# Nanobody variants against OLC1v1004975C1 from Oldenlandia corymbosa var. corymbosa

Target sequence: MDRLHNSSSKPPSESARQKRPIVYDTTDAINYMREVRDTYLDQREKYDEFIVLMRAYKDKRVDDLGVIAGLKKLFVGNRNLLLGFNKFLPQGYEITVDDEEEGNPNEKIRESELALGFVEKIKKRFESNNHVCNSFLHHLDAYKHGRMSFDEVYREVASLFKDHPDLLSEFTNIF

Starting nanobody (both chains are numbered sequentially): EVQLVESGGGLVQAGGSLRLSCVASGITLSNRNMAWYRQPPGNERDWVATILPTTTIYADSVKGRFTVSRDNAKNTLYLQMNSLEPEDTATYYCWDFNTKIWGQGTLVTVSS

Predicted starting complex, target first:
Amino acid sequence: MDRLHNSSSKPPSESARQKRPIVYDTTDAINYMREVRDTYLDQREKYDEFIVLMRAYKDKRVDDLGVIAGLKKLFVGNRNLLLGFNKFLPQGYEITVDDEEEGNPNEKIRESELALGFVEKIKKRFESNNHVCNSFLHHLDAYKHGRMSFDEVYREVASLFKDHPDLLSEFTNIF
Amino acid sequence: EVQLVESGGGLVQAGGSLRLSCVASGITLSNRNMAWYRQPPGNERDWVATILPTTTIYADSVKGRFTVSRDNAKNTLYLQMNSLEPEDTATYYCWDFNTKIWGQGTLVTVSS
């Protein structure tokens, strides 16, 4: 996606009259734009605001921190869309989801304790095969930092626990 | 008592389609976390898909070919299988994450 990652002062194409020239798109960027459109089919003004924000970012009227703040406001309550944008940000920038957007601070602390308890269970259950625990922690870290979507990490965890449906159930309930 | 009953399995040619059903009793399927698993002959059970209230997640091997849906009025979970391959041959099971109950399974055989 060159228009989301392009910091050049020369745009690769003049698309001032068109919202989205398909010629410059990558598969990831196209899929993300479609996901946003589909999510807000019944709230078209939110999609229009997203397009305005993307144009402002491309035209450098909004910097990296500004686009992150704008997306957080626009996509309130949609963790997948917020975190999904991280793959388009330059190194050193990351969208994180606030505790208040996910619940109160005490509930967030309790959820972290449940997650840590589950990790310790995995370490003990697979003590003789560190690969399972290491793979799980790798996927969890990627999810926490927005490098993987929930769907992507779920598929990896489901494969990892294929012989342990009870562990997948616990993961599903915690995360 | 909680019971899951799979049906719709059978013999199908490669490239064909088949729709599996999982009828639940003793629980209401609406908004429950449910999954489809499969066990190929002589092999370990594999995860196929999980349906959550907000999304459905598929194993890479079936993504784009299989679709999970539920009919709350009939208390039934479906697995629509398209573009079937011989590697899809297995006994298919539905799974309820809360009660941890399996169905009895339904055999799907895909001939080349």

All structures and binding outcomes here are predictions, with no experimental measurements behind them.

## 1. T50M + I57K

Q: In the binder's CDR2, T50 hydrogen-bonds to and packs against target Y154, while I57 lies against target F150, D151 and Y154. Is T50M + I57K predicted to improve recognition?

A: No, predicted recognition worsens, and no reliable pose emerges. Methionine lacks threonine's hydroxyl and lysine puts charge beside aromatic rings, so either could be responsible.

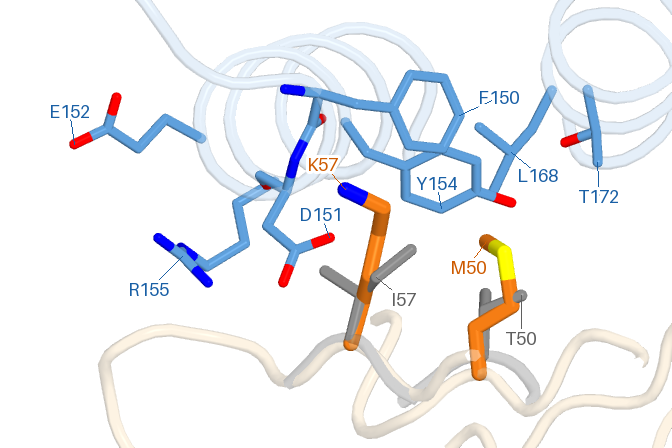
T50M + I57K overlaid on the earlier pose, with old side chains gray, new ones orange and target residues, including F150, D151 and Y154, blue. Here and below, any dashes link polar atoms that lie close in one sampled model; the text counts only contacts that most of the models share.

## 2. I57N

Q: Binder I57 rests on target F150, D151 and Y154. What is the predicted binding consequence of I57N alone?

A: Greatly reduced binding, with no dependable pose. A small polar amide is probably a poor substitute for isoleucine's hydrocarbon against two aromatic rings.

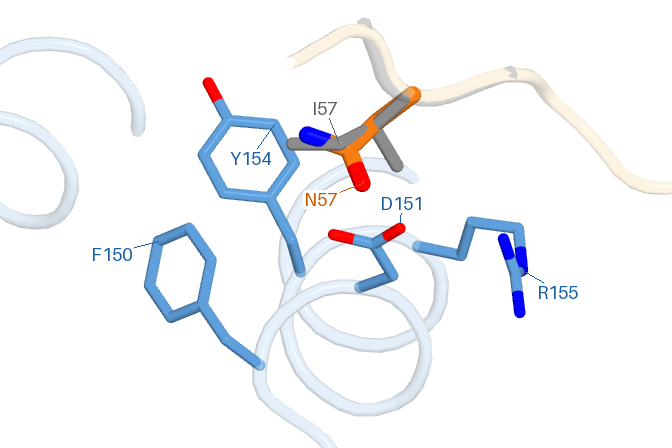
I57N overlaid on the earlier pose near target F150, D151 and Y154.

## 3. I57R

Q: If we swap in I57R at that same patch, is the binder predicted to hold on any differently?

A: Yes, it loses much of its modelled hold, and its placement becomes uncertain. Although arginine could pair with target D151, the site seems to prefer compact, nonpolar packing.

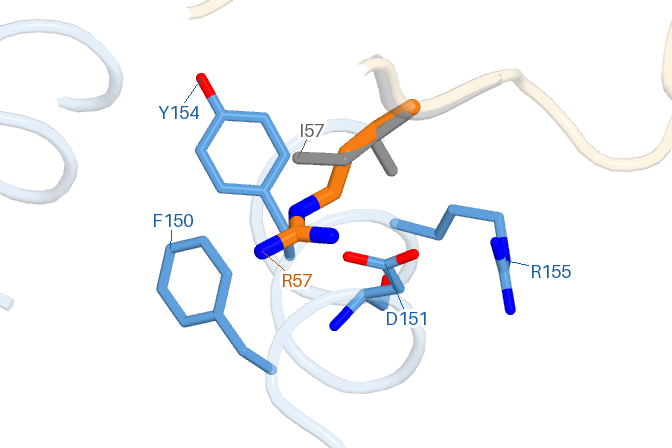
I57R overlaid on the earlier pose near target F150, D151 and Y154.

## 4. N33D

Q: Binder N33, in CDR1, only grazes target T172 and N173. Is N33D worth synthesizing for tighter binding?

A: No, it is predicted to bind far worse, without a trustworthy pose. Aspartate adds charge and removes a hydrogen-bond donor, but such faint contacts do not explain so large a loss.

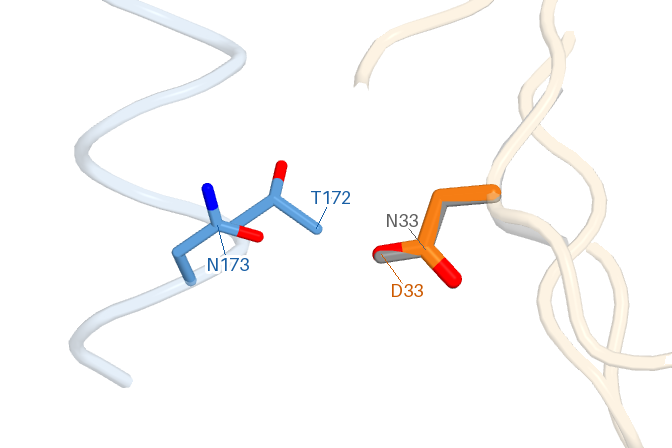
N33D overlaid on the earlier pose near target T172 and N173.

## 5. T56I

Q: Binder T56, in CDR2, has no lasting target contact. Does T56I improve predicted recognition?

A: No; predicted recognition is essentially unaffected. Isoleucine makes no lasting contact either, so its added hydrophobicity probably goes unused. The starting design stays the best so far.

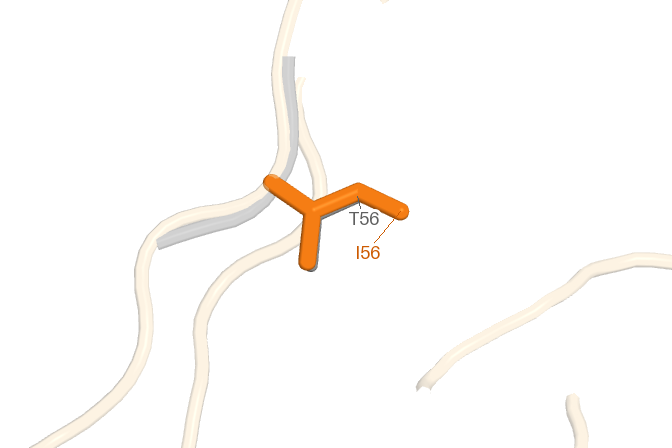
T56I with the old binder overlaid on the new pose and no target residue close enough to draw.

## 6. L52M + I57R

Q: Binder L52, in CDR2, brushes target F150 and T172, while I57 covers the target's aromatic patch. How does L52M + I57R affect predicted binding?

A: It is greatly reduced, and no reliable pose is found. I57R alone does the same, so methionine offers no evident rescue.

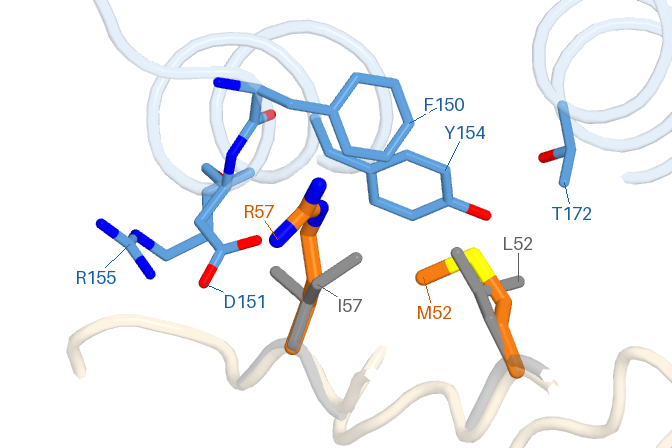
L52M + I57R overlaid on the earlier pose near target F150, Y154 and T172.

## 7. L52Y

Q: With L52Y replacing the leucine that skims target F150 and T172, does the modelled hold change?

A: Yes, it weakens sharply, leaving the pose unresolved. A bulky ring may not fit here, though leucine's slight contacts cannot establish that.

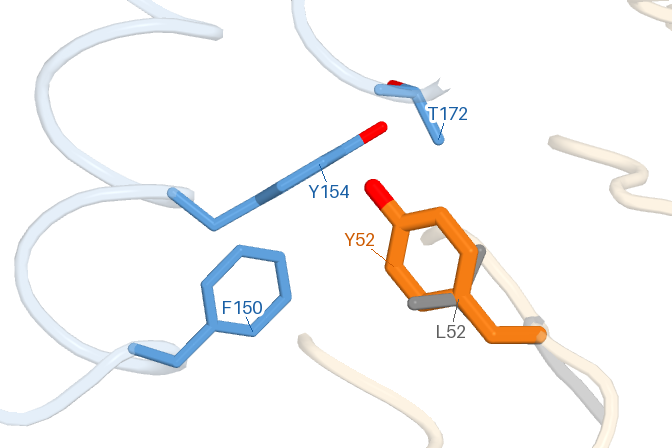
L52Y overlaid on the earlier pose near target F150, Y154 and T172.

## 8. I57K + W95I

Q: Binder I57 sits on target F150, D151 and Y154, and W95, in CDR3, leans on target P165. Is I57K + W95I worth making?

A: No, predicted binding is far worse, with no credible pose. Losing nonpolar packing at 57 is a plausible cause, but the effect of W95I cannot be separated.

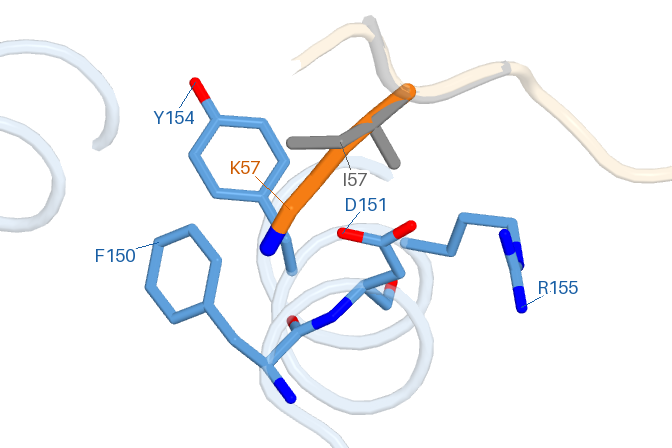
I57K overlaid on the earlier pose near target F150, D151 and Y154.

## 9. T56S + K100R

Q: Binder T56 lacks a stable target contact, while K100, in CDR3, lies against target D166. Is T56S + K100R predicted to improve recognition?

A: No, predicted recognition worsens greatly and the pose is uncertain. Both edits are conservative, and the contacts leave the loss unexplained.

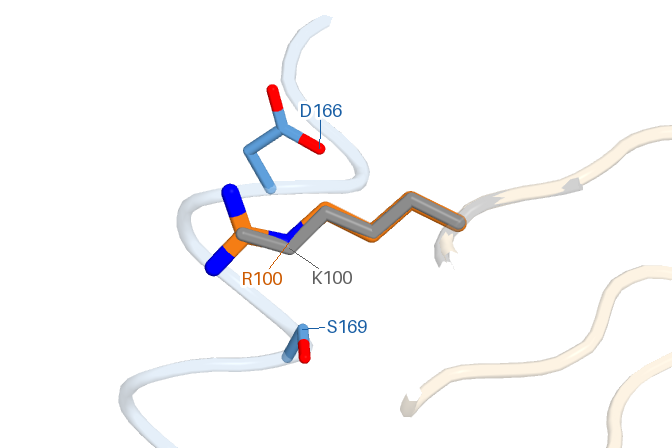
K100R overlaid on the earlier pose near target D166 and S169.

## 10. Y58D + K100Y

Q: Binder Y58, in CDR2, just reaches target R155, and K100 rests against target D166. What does Y58D + K100Y do to predicted binding?

A: It enhances it, making this the best design so far. In a shifted pose, D58 forms a backbone hydrogen bond with target R155. Y100 packs against target L53, V62, D166 and S169 and forms a backbone hydrogen bond with target R61.

Binder Y37, W47 and W95 gain contacts with target P165, L168 and S169 respectively, while I57 leaves target F150. Tyrosine's broad ring and an acid near R155 may both help, but neither edit is isolated.

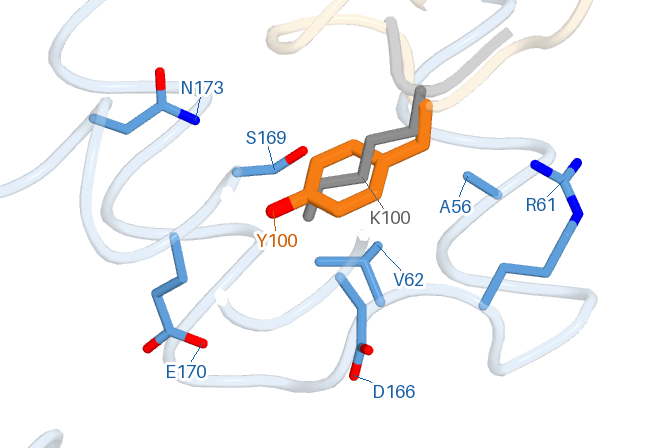
K100Y near target R61, V62, D166 and S169, with the old binder overlaid on the new pose.

## 11. T55R

Q: Binder T55, in CDR2, hydrogen-bonds to target D151. If we add T55R, is the hold expected to differ?

A: Yes, the binder is predicted to hold on better, and this becomes the best design so far. R55 forms a salt bridge with D151, and binder I57 regains target F150 as L52 loses it. Pairing opposite charges likely explains the gain.

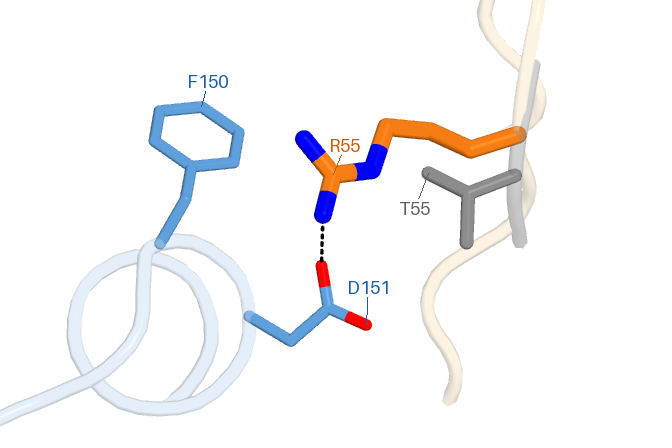
T55R beside target F150 and D151.

## 12. R32F + L52S

Q: Binder R32, in CDR1, forms a salt bridge with target E49, and L52 lightly touches target F150 and T172. Is R32F + L52S worth synthesizing?

A: No, it is predicted to bind worse. Neither new residue keeps a lasting contact. The pose moves, separating binder N98 and T99 from target E49, and binder V2 from target V52. Leaving E49 without these partners may contribute, though serine could also be responsible.

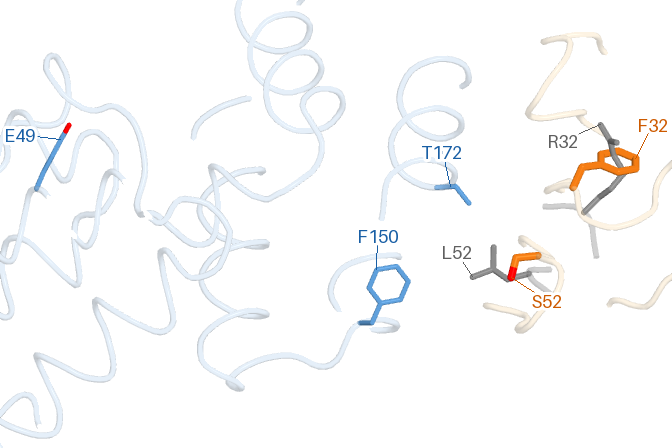
R32F + L52S near target E49, F150 and T172.

## 13. W95P + F97Y

Q: Binder W95 packs on target P165 and hydrogen-bonds to target S169. F97, also in CDR3, covers target L168, S169 and T172, with a backbone hydrogen bond to N173. Does W95P + F97Y improve predicted recognition?

A: No, it worsens greatly in the model. P95 has no stable contact, and Y97 keeps only S169. The shifted pose gains a salt bridge from binder E44 to target K162 but loses contacts from binder V2, R32 and N33. Proline may distort the backbone, or tyrosine's hydroxyl may fit poorly.

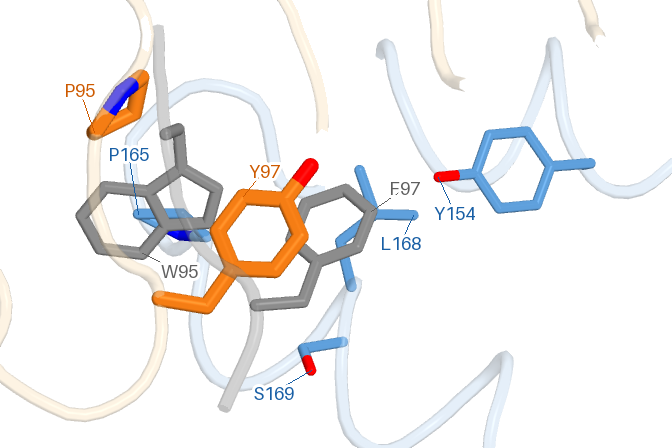
W95P + F97Y near target P165, L168 and S169, with the old binder overlaid on the new pose.

## 14. F97H

Q: Binder F97 spans target L168, S169 and T172. What is the predicted consequence of F97H?

A: Reduced binding. H97 packs against and hydrogen-bonds to S169 but gives up L168, T172 and N173. Binder L52 gains target T172, while R32, N33 and W47 lose contacts. Extra hydrogen bonding apparently cannot replace nonpolar packing here.

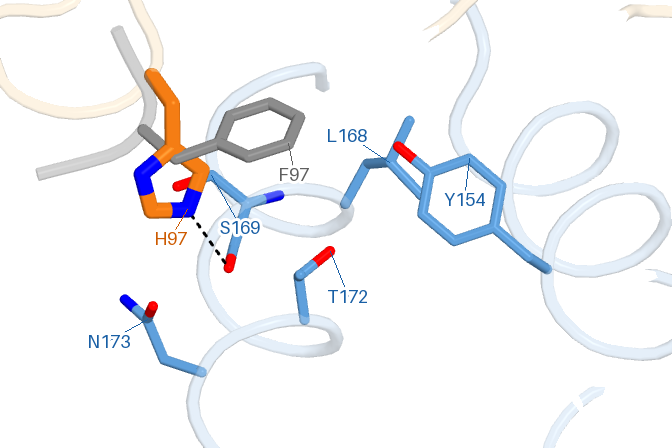
F97H beside target L168, S169, T172 and N173.

## 15. W95V + F97L

Q: Binder W95 contacts target P165 and S169, and F97 contacts target L168, S169, T172 and N173. With W95V + F97L, does the modelled hold change?

A: Yes, it strengthens, giving the best design so far. V95 has no lasting contact, but L97 packs against S169 and T172 and makes backbone hydrogen bonds with S169 and N173.

The pose shifts: binder T54 meets target L53, R55 takes over the salt bridge to target E49 from R32, N98 trades E49 for target N173, and V2 leaves target V52. Smaller nonpolar side chains may let the binder settle differently, though neither edit can take sole credit.

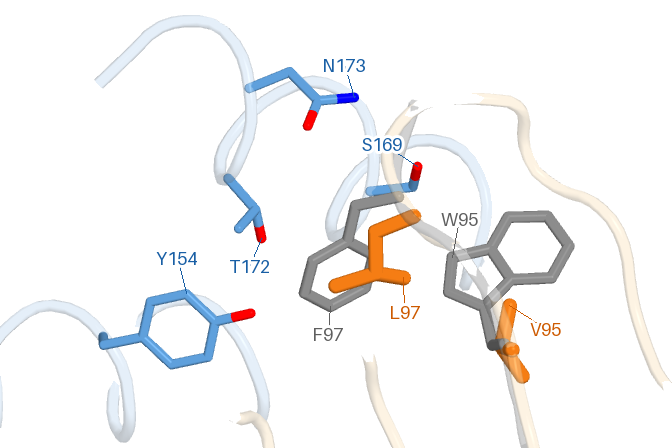
W95V + F97L near target S169, T172 and N173, with the old binder overlaid on the new pose.

## 16. T50G + Y100N

Q: Binder T50 packs against and hydrogen-bonds to target Y154. Y100 now lies on target P165, D166 and S169, hydrogen-bonding to D166's backbone. Is T50G + Y100N worth making?

A: No, it is expected to bind far worse, and no reliable pose emerges. Both edits shrink contacting side chains, so lost packing at either site could be the cause.

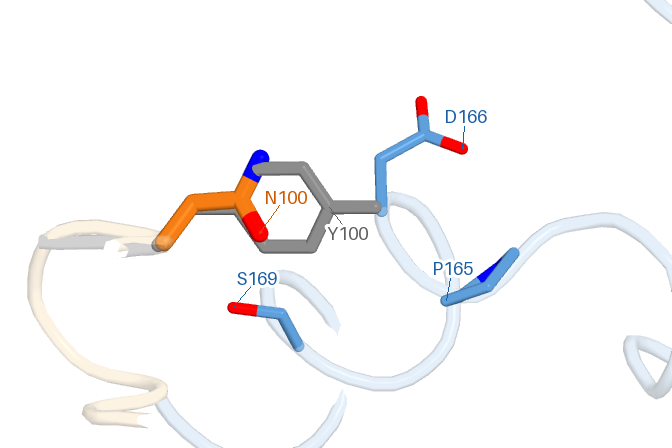
Y100N overlaid on the earlier pose near target P165, D166 and S169.

## 17. N33T

Q: Binder N33 now packs against target T172 and hydrogen-bonds to N173. Is N33T predicted to improve recognition?

A: No, predicted recognition worsens greatly. T33 makes no lasting contact, and the pose shifts. Binder E44 pairs with target K162, but Y37, W47 and T54 lose target P165, L168 and L53 respectively. Since aspartate also fares badly, the site probably needs asparagine's reach and neutral amide together.

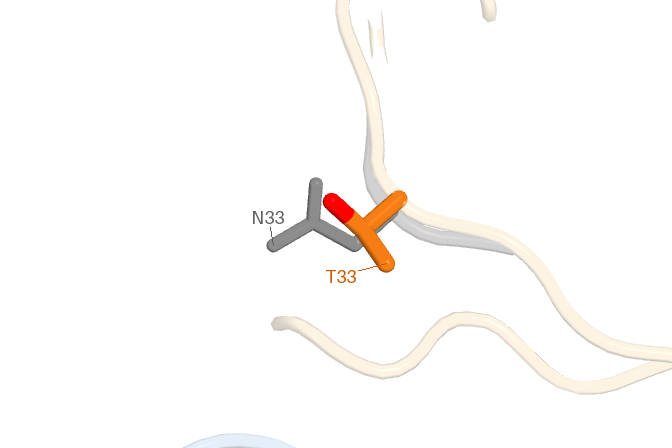
N33T with the old binder overlaid on the new pose and no target residue close enough to draw.

## What the predictions favor

The best design overall is variant 15, carrying T55R + Y58D + W95V + F97L + K100Y. It is predicted to bind far better than the start, with a confidently modelled interface.

Final sequence: EVQLVESGGGLVQAGGSLRLSCVASGITLSNRNMAWYRQPPGNERDWVATILPTRTIDADSVKGRFTVSRDNAKNTLYLQMNSLEPEDTATYYCVDLNTYIWGQGTLVTVSS

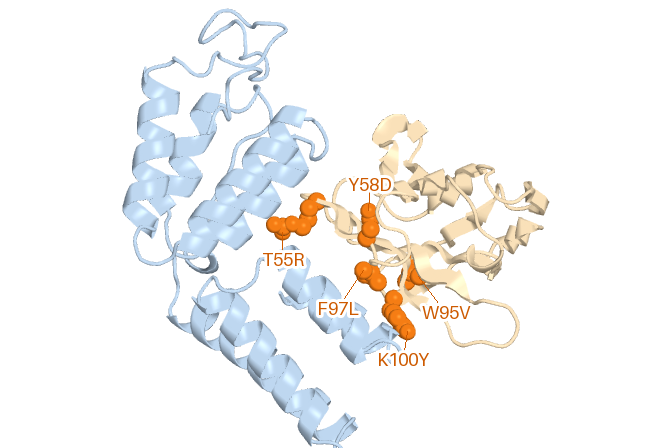
The final complex, with the target pale blue, the binder pale orange and side chains that differ from the start as orange spheres.

Along the target's F150 to A158 stretch, the predictions favor nonpolar packing from binder I57 and framework W47, with T50's hydroxyl bonding to target Y154. Charge suits neighboring sites: binder R55 pairs with target E49 and D151, while binder D60 forms a salt bridge, and D58 a backbone hydrogen bond, with target R155.

Along target P165 to N173, they favor aromatic binder residues Y37, Y100 and W102 around P165, a nonpolar side chain at 97 against S169 and T172, and the amides of N33 and N98 beside N173. Binder position 95 does not need tryptophan, at least alongside L97.

The predictions argue against polar or charged residues at binder position 57, tyrosine at 52, histidine at 97, and aspartate or threonine at 33. Shrinking T50 and Y100 together is also disfavored.